# Interface mutations in a minibinder against peptidoglycan-N-acetylglucosamine deacetylase

The target was peptidoglycan-N-acetylglucosamine deacetylase from Bacilli.

Target sequence: MKKWILPTLLMLLLTACGDTPENDGKALEEKNASNEENHSNKDKNNGEVPASTNGETPDDTEETDEGQEEQEEPGKGEEDEEVASPDENTSVTPQYIVNPGNYSIEPIQDAISEVVLLTIDDAPDRYALEMAKTLQELNVKAIFFVNGHFIETEEEKAVLKKIYDMGFPIGNHTMSHKSLDNIPEDKQYEEIMELNERIEEITGEKPRFFRAPFGANTDYVRELVKEEGMILMNWTYGYDWEAEYREPEALKEIMINSDQLRNGANLLMHDREWTNEALPGIVKGLQEKGYQIVDPDLIGAEEEVTTSE

Starting binder sequence: DESEEDDDELEAEFEELFRKLKQAQKDGDDEARYELYQQIMFLLNENAGSEKAQELRQRLRKFI

Structure prediction before any mutation:
Amino acid sequence: MKKWILPTLLMLLLTACGDTPENDGKALEEKNASNEENHSNKDKNNGEVPASTNGETPDDTEETDEGQEEQEEPGKGEEDEEVASPDENTSVTPQYIVNPGNYSIEPIQDAISEVVLLTIDDAPDRYALEMAKTLQELNVKAIFFVNGHFIETEEEKAVLKKIYDMGFPIGNHTMSHKSLDNIPEDKQYEEIMELNERIEEITGEKPRFFRAPFGANTDYVRELVKEEGMILMNWTYGYDWEAEYREPEALKEIMINSDQLRNGANLLMHDREWTNEALPGIVKGLQEKGYQIVDPDLIGAEEEVTTSE
Amino acid sequence: DESEEDDDELEAEFEELFRKLKQAQKDGDDEARYELYQQIMFLLNENAGSEKAQELRQRLRKFI
Repeated sequence: MKKWILPTLLMLLLTACGDTPENDGKALEEKNASNEENHSNKDKNNGEVPASTNGETPDDTEETDEGQEEQEEPGKGEEDEEVASPDENTSVTPQYIVNPGNYSIEPIQDAISEVVLLTIDDAPDRYALEMAKTLQELNVKAIFFVNGHFIETEEEKAVLKKIYDMGFPIGNHTMSHKSLDNIPEDKQYEEIMELNERIEEITGEKPRFFRAPFGANTDYVRELVKEEGMILMNWTYGYDWEAEYREPEALKEIMINSDQLRNGANLLMHDREWTNEALPGIVKGLQEKGYQIVDPDLIGAEEEVTTSE
Repeated sequence: DESEEDDDELEAEFEELFRKLKQAQKDGDDEARYELYQQIMFLLNENAGSEKAQELRQRLRKFI
């Protein structure tokens, strides 16, 4: 017996049932590994290290003589700290840019190159707040690209505000997720700018990032986004829309083992149940491969870093 | 040299993928749009030093 429903907000999915004739394009093959004999070496050790060099030098005591801990009865004054007006200090110095030709995250100068960016589109639908909590517990950040039709009610707006207050940057993913190249320029403007206003009303901050639905930008949109000081991006790879990867373990495996994974990967994920379930494994798997998850606050606009040659 | 033949092969592969991408947009086939975009970008990134790839990337930018 299963007469539910499943209905809900598939605005986008409902609109277009694309069948995928897919299957092609895997121009990159997988390799077969076959050199491995597993010889497990569970011996650890590499140098245990005791450290001990004894120098029994007497010393006494290190007196960390502390001596003083001013015991001030703290107890008060803590409430109401300031409702922060943000210190809009502008000085987060960028360490990365988005390459305008391939959308990878490129280091500036001496920044670490082994990074990936996590991004989550179509938020906040049903799982974005849970994904934000997972990322917060893992102490990593992502950009949540927000659609206007997911922040229409006060309850939906409160979900976005919670995600923002947890420290996650918010990006603009248009009001209604239309393909921008299929609508007139005045509608392209409305899709972007009305959403910027709504997000700013909810969070107090205009979005710093923009991603067009389907990656379908226009010259008008590129110029508008630049004039608004937003960083435009598409992505380098993602998989969670493909039927075979709508399963958490398969999604985790392909996201961490893709032949498209490389320094600066800009990862596209969506607010979906199987993505939410895979997310901890994806983050941990990427970290185990030596990638850091870049903090989007370190990404700057190309013009801010044009000073090097 | 053989770079001209490589450029011809690159352009031919791009044109086929790009035609499919435009068709997927017209058909509203969202999964195919994401996949074909990724395939095109991977193709161009593998050839990033080629002037042909730069030209093809400019064509893609006017569309995507």

All structures and binding outcomes were computed rather than measured.

## The second helix and the C-terminus

The first candidate carried tyrosine in place of Asp29 and valine in place of Asp30, and was predicted to bind less tightly than the starting design. Binder Asp29, in a loop, had no steady partner, whereas Asp30, in helix 2, lay against target Phe214. The variant could not be placed reliably on the target, and neither mutation was kept.

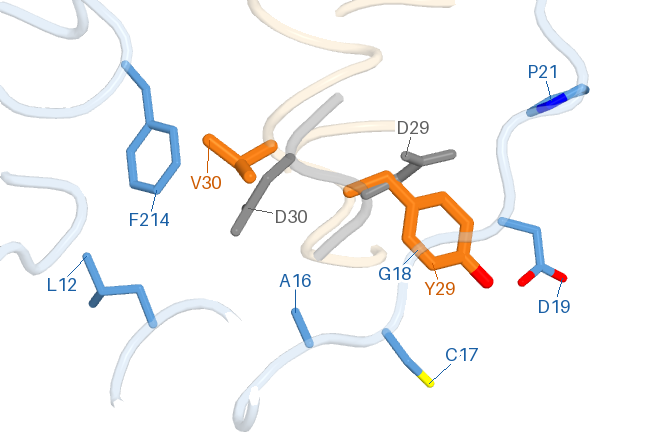
Tyrosine in place of Asp29 and valine in place of Asp30, overlaid on the earlier pose near target Asp19 and Phe214, with old side chains gray, new ones orange and target residues blue. Only one of the repeated predictions is pictured each time, with dashes for its possible hydrogen bonds; the text goes by what most predictions agree on, which may be fewer bonds.

With valine in place of Arg33, glutamine in place of Met41 and histidine in place of Ile64, the binder ended up with worse predicted binding. Binder Arg33 had hydrogen-bonded to target Ser179, Met41 had rested on target Asn102 and Tyr103, and Ile64 on target Ala216. No dependable pose emerged to show which mattered, and the starting design stood.

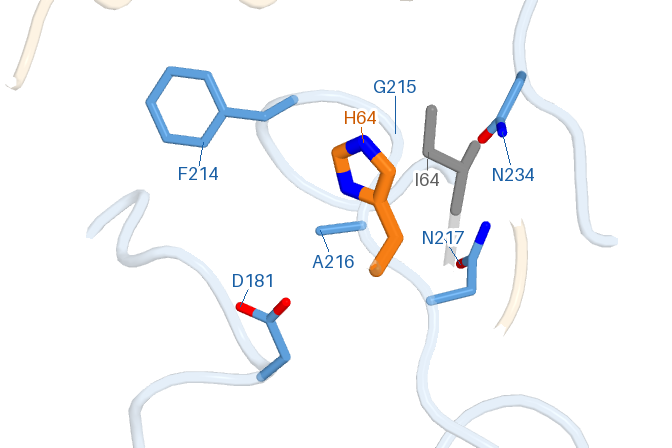
Histidine in place of Ile64, near target Ala216 and Asn217.

With glutamine in place of Ile64, the modelled binder appeared to bind more tightly, becoming the best design so far. This C-terminal residue still lay on target Ala216 and, in a shifted pose, formed a backbone-to-backbone hydrogen bond with target Asn217. A polar side chain may have let the terminus settle better against this target loop.

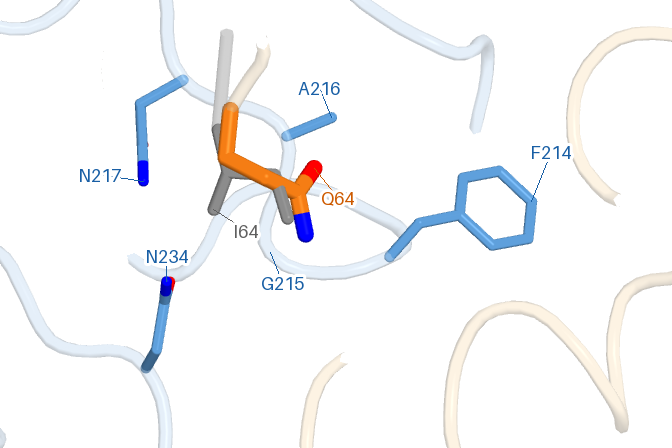
Glutamine in place of Ile64, near target Gly215, Ala216 and Asn217.

Methionine in place of Arg33, threonine in place of Tyr34 and isoleucine in place of Gln64 made for a far worse predicted binder, which lacked a reliable pose and was dropped. Binder Tyr34 had nestled among target Phe214, Trp235, Trp241 and Leu268. Threonine was probably too small for that hydrophobic patch, although the candidate also removed binder Arg33 and undid the previous gain.

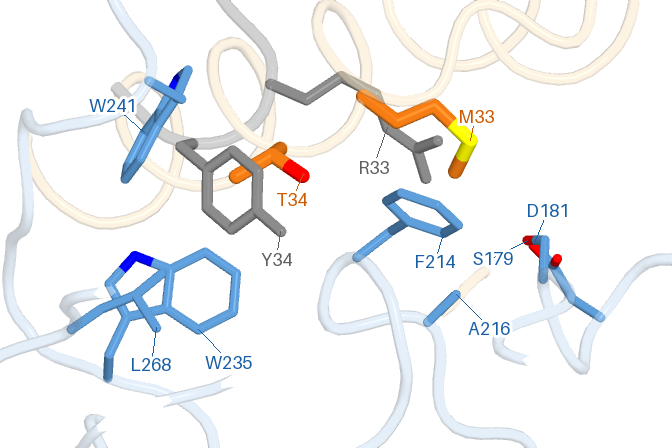
Threonine in place of Tyr34 and methionine in place of Arg33, near target Ser179, Phe214, Trp235 and Trp241.

## Along the face of the second helix

For phenylalanine in place of Ala32 and lysine in place of Glu46, predicted binding improved, and both were carried forward. Binder position 32 had no steady contact before or after, while Lys46 only grazed target Asp259 and Gln260. Reversing the charge near an aspartate plausibly helped, but the pose shifted and neither mutation was tested alone.

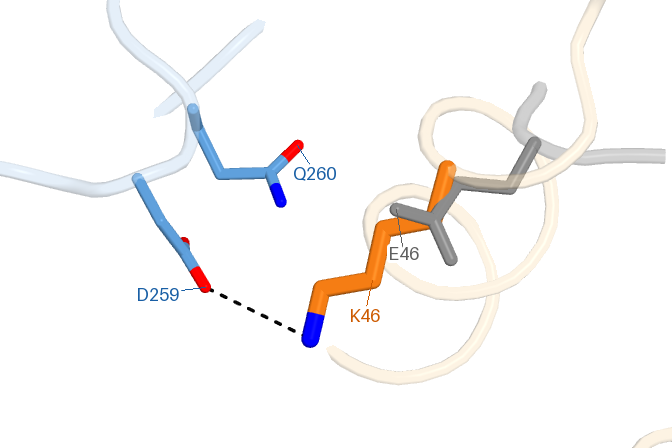
Lysine in place of Glu46, near target Asp259 and Gln260.

Arginine in place of Phe42 was predicted to weaken binding and was not adopted. The binder's phenyl ring had contacted target Tyr237, Tyr239 and Gln260, whereas arginine reached only Gln260. Lost aromatic packing was a likely cause, and the shifted pose also separated binder Tyr34 from target Leu268.

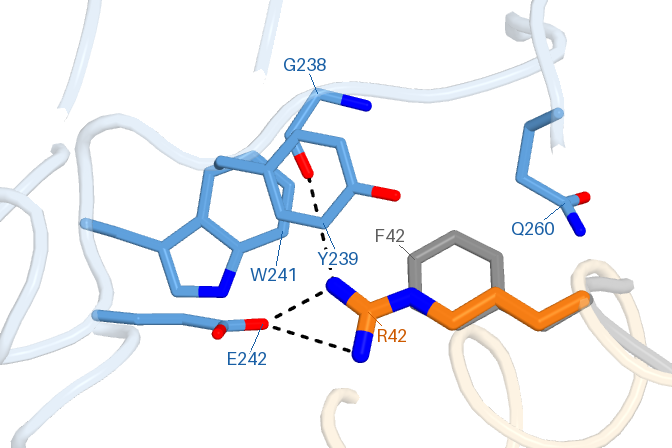
Arginine in place of Phe42, with the old binder overlaid on the new pose, near target Tyr239, Glu242 and Gln260.

The complex with histidine in place of Asp30, leucine in place of Gln38 and tyrosine in place of Arg61 was computed to be far weaker than that of the best design so far. Binder Gln38 had hydrogen-bonded to target Trp235 and the Gly238 backbone, which a leucine side chain cannot do. However, binder Asp30 had also touched target Phe214, and Arg61 target Pro100 and Arg222. The candidate was discarded with its pose and the cause unresolved.

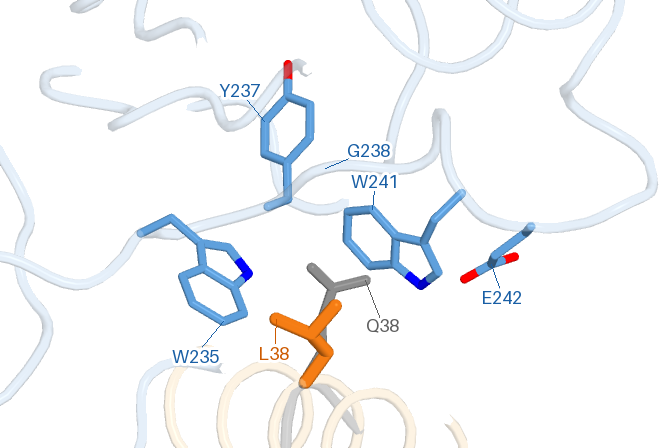
Leucine in place of Gln38, overlaid on the earlier pose near target Trp235, Gly238 and Trp241.

With aspartate in place of Asn45, the binder ended up with far worse predicted binding and no trustworthy pose, so asparagine stayed. Binder Asn45 had bonded to target Arg262 through its backbone, a contact that did not explain the loss. Since the two side chains are similar in size, the added charge or missing amide donor was presumably responsible.

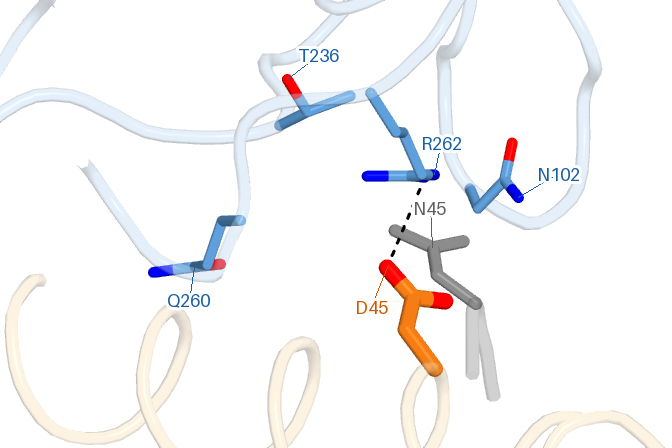
Aspartate in place of Asn45, near target Thr236, Gln260 and Arg262.

With aspartate in place of Glu35 and threonine in place of Met41, the modelled binder appeared to bind far less tightly and was set aside. Binder Glu35 had no steady contact, and Met41 had lain against target Asn102. The new pose was uncertain. Both replacements favor helices less than the originals, so helix 2 itself may have suffered.

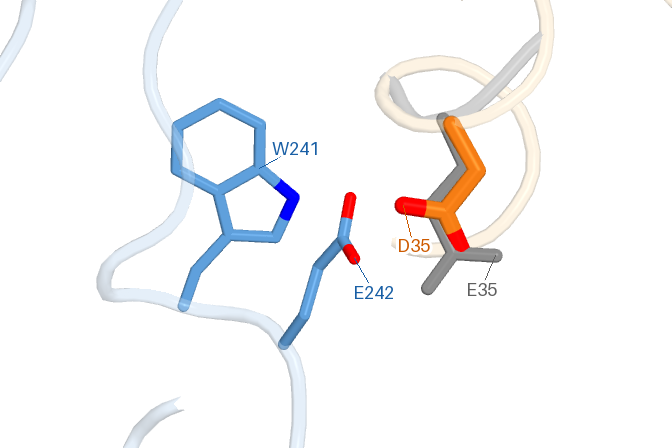
Aspartate in place of Glu35, overlaid on the earlier pose near target Trp241 and Glu242.

Methionine in place of Glu31, asparagine in place of Gln38 and arginine in place of Phe42 made for a better predicted binder, and all were kept. Binder position 31 exchanged a hydrogen bond to target Thr15 for packing against target Leu14, while Asn38 preserved contact with target Trp235 and Trp241. In the shifted pose, binder Arg42 formed a salt bridge with target Glu242, lay against target Tyr239 and took over the bond to the target Gly238 backbone. Because arginine alone had been unfavorable, its fit probably depended on the accompanying mutations, perhaps on room left by the shorter Asn38.

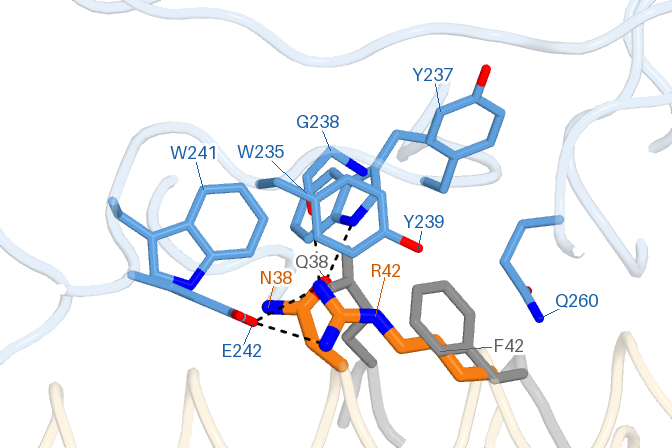
Arginine in place of Phe42 and asparagine in place of Gln38, near target Trp235, Gly238, Tyr239 and Glu242.

For phenylalanine in place of Asn38, predicted binding deteriorated, and asparagine was retained. The ring contacted target Trp235, Gly238, Trp241 and Leu268 but gave up the hydrogen bond to Trp235. Binder Arg42 also lost its hold on target Gly238, Tyr239 and Glu242, suggesting that extra packing did not repay the disrupted polar network.

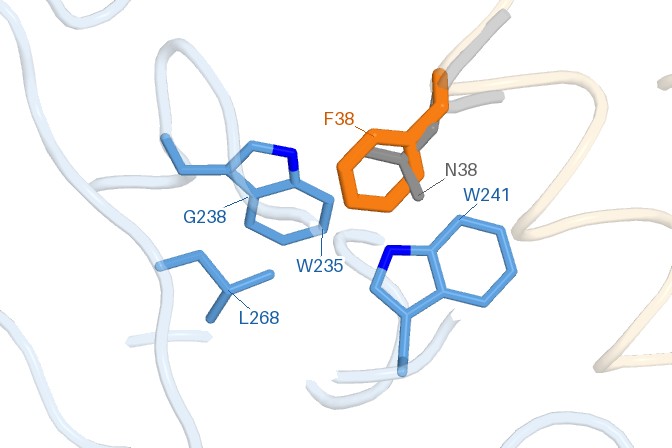
Phenylalanine in place of Asn38, near target Trp235, Gly238, Trp241 and Leu268.

## The third helix and its neighbors

Tryptophan in place of Phe63 was predicted to weaken binding greatly and was rejected. Binder Phe63, in helix 3, had only brushed target Asn217, and tryptophan found no steady partner. The neighboring binder Gln64 lost a backbone hydrogen bond to target Asn217, so the larger ring may have unsettled the terminus.

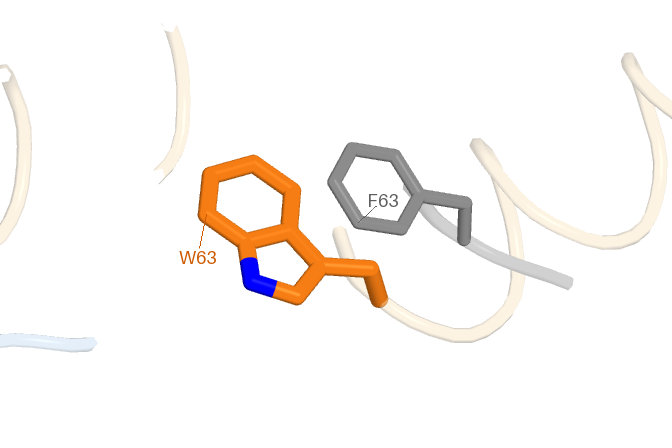
Tryptophan in place of Phe63, with no target residue close enough to be drawn.

The variant with threonine in place of Lys46 was expected to bind about as tightly as the best design so far, which stayed unchanged. This helix 2 position traded a salt bridge with target Asp259 for a hydrogen bond to target Gln260. One polar contact apparently compensated for the other, so a positive charge did not seem essential.

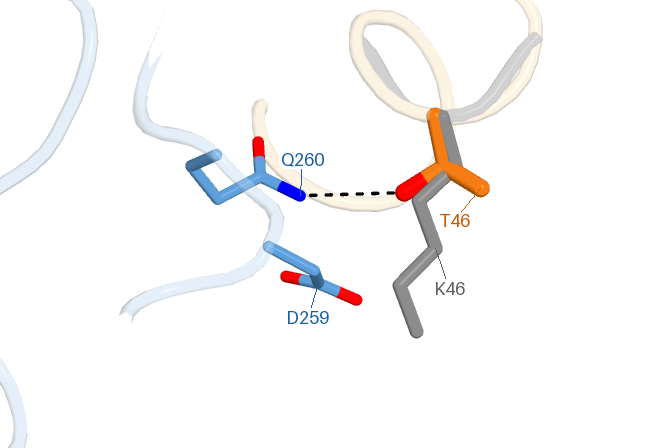
Threonine in place of Lys46, with the old binder overlaid on the new pose, near target Asp259 and Gln260.

With phenylalanine in place of Met41 and histidine in place of Arg42, the binder ended up with far worse predicted binding and was not kept. No pose could be assigned with confidence. Histidine, shorter and mostly neutral, was unlikely to preserve the salt bridge to target Glu242. A rigid ring at binder position 41 may also have crowded target Tyr103 and Trp235, which methionine had only skimmed.

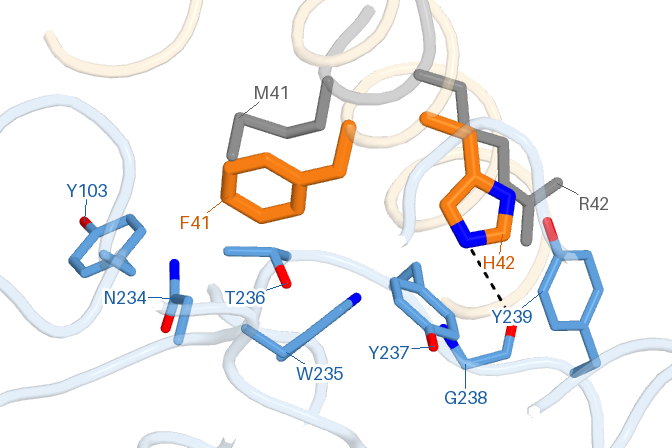
Histidine in place of Arg42 and phenylalanine in place of Met41, near target Tyr103, Trp235 and Tyr239.

With leucine in place of both Arg33 and Tyr34, and threonine in place of Met41, the modelled binder appeared to bind far less tightly. It had no convincing pose and was dropped. Binder Arg33 had formed a salt bridge with target Asp181, and Tyr34 had contacted target Phe214, Trp235 and Trp241. Leucine offers neither charge nor an aromatic face, although the mutations' separate effects remained unknown.

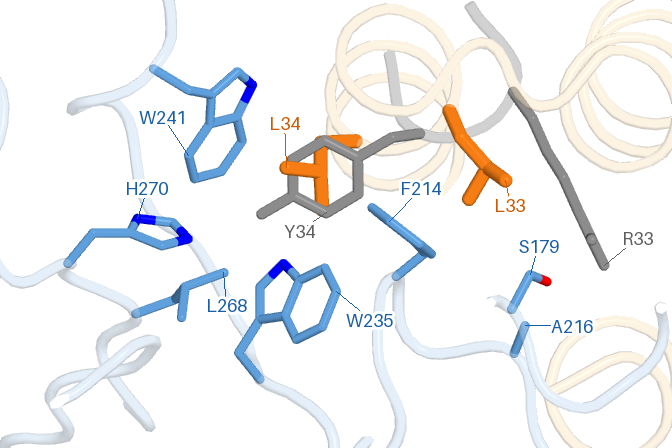
Leucine in place of Tyr34 and of Arg33, near target Phe214, Trp235 and Trp241.

Glutamate in place of Gln64 made for a worse predicted binder, so glutamine remained. Binder Gln64 had lain on target Ala216 and hydrogen-bonded to the target Gly215 backbone. Glutamate lost both contacts and instead engaged target Tyr103. This suggested that the site preferred an amide, which can donate a hydrogen bond to a backbone carbonyl as a carboxylate cannot.

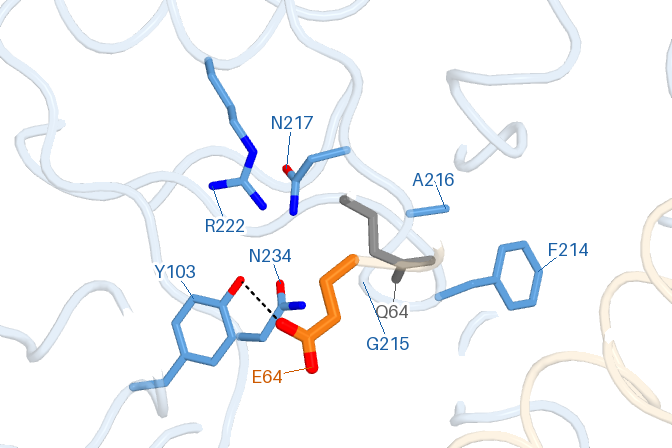
Glutamate in place of Gln64, near target Tyr103, Gly215 and Ala216.

For tyrosine in place of Arg57, predicted binding improved, and the mutation was kept. Both side chains rested on target Gly101 and Asn102 from helix 3, but a flat ring may have suited the exposed backbone at glycine better. As the pose shifted, binder Asp30 gained a hydrogen bond to target Asn182, and binder Met31 and Tyr34 reached target Leu13. Backbone bonds from binder Arg42 and Asn45 were lost, so the benefit may have been a net effect of repositioning.

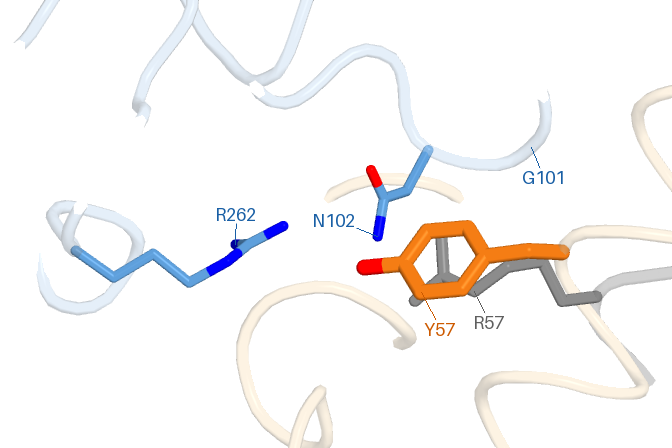
Tyrosine in place of Arg57, near target Gly101, Asn102 and Arg262.

## The whole interface

The best design overall carried the new residues Met31, Phe32, Asn38, Arg42, Lys46, Tyr57 and Gln64. It was predicted to bind far better than the starting design, with a confidently modelled interface.

Final binder sequence: DESEEDDDELEAEFEELFRKLKQAQKDGDDMFRYELYNQIMRLLNKNAGSEKAQELYQRLRKFQ

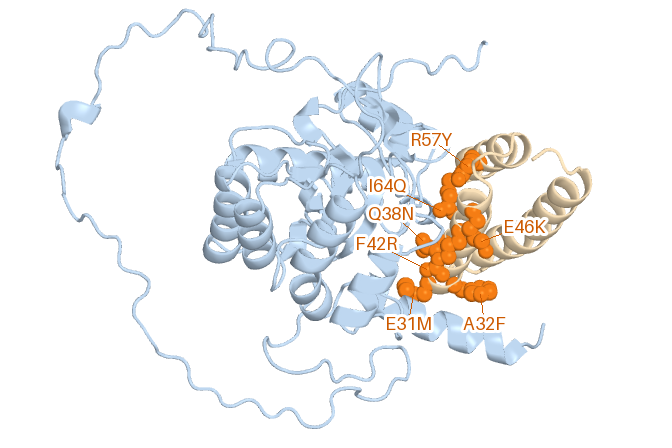
The final complex, with the target pale blue, the binder pale orange and side chains that differ from the start as orange spheres.

The predictions favored an interface carried by binder helix 2. It placed aromatic Tyr34 against target Phe214, Trp235 and Trp241, and hydrophobic Met31 against target Leu13 and Leu14. Binder Tyr37 hydrogen-bonded to target Asn234, the small amide of Asn38 to target Trp235, and neutral Asn45 to target Thr236, Gln260 and Arg262. Binder Arg33 and Arg42 paired with target Asp181 and Glu242, respectively, although Arg42 was favored only alongside Met31 and Asn38. Binder position 46 accepted lysine or threonine. Beyond this helix, the predictions favored tyrosine at binder position 57 over target Gly101, and glutamine at 64 beside target Gly215 and Ala216.

They disfavored acidic side chains at binder positions 45 and 64, phenylalanine at 38 and tryptophan at 63. Every candidate that replaced binder Asp30, Arg33, Tyr34 or Met41 was also predicted to bind worse, but these were changed only in combination, so the case for preserving each was less certain.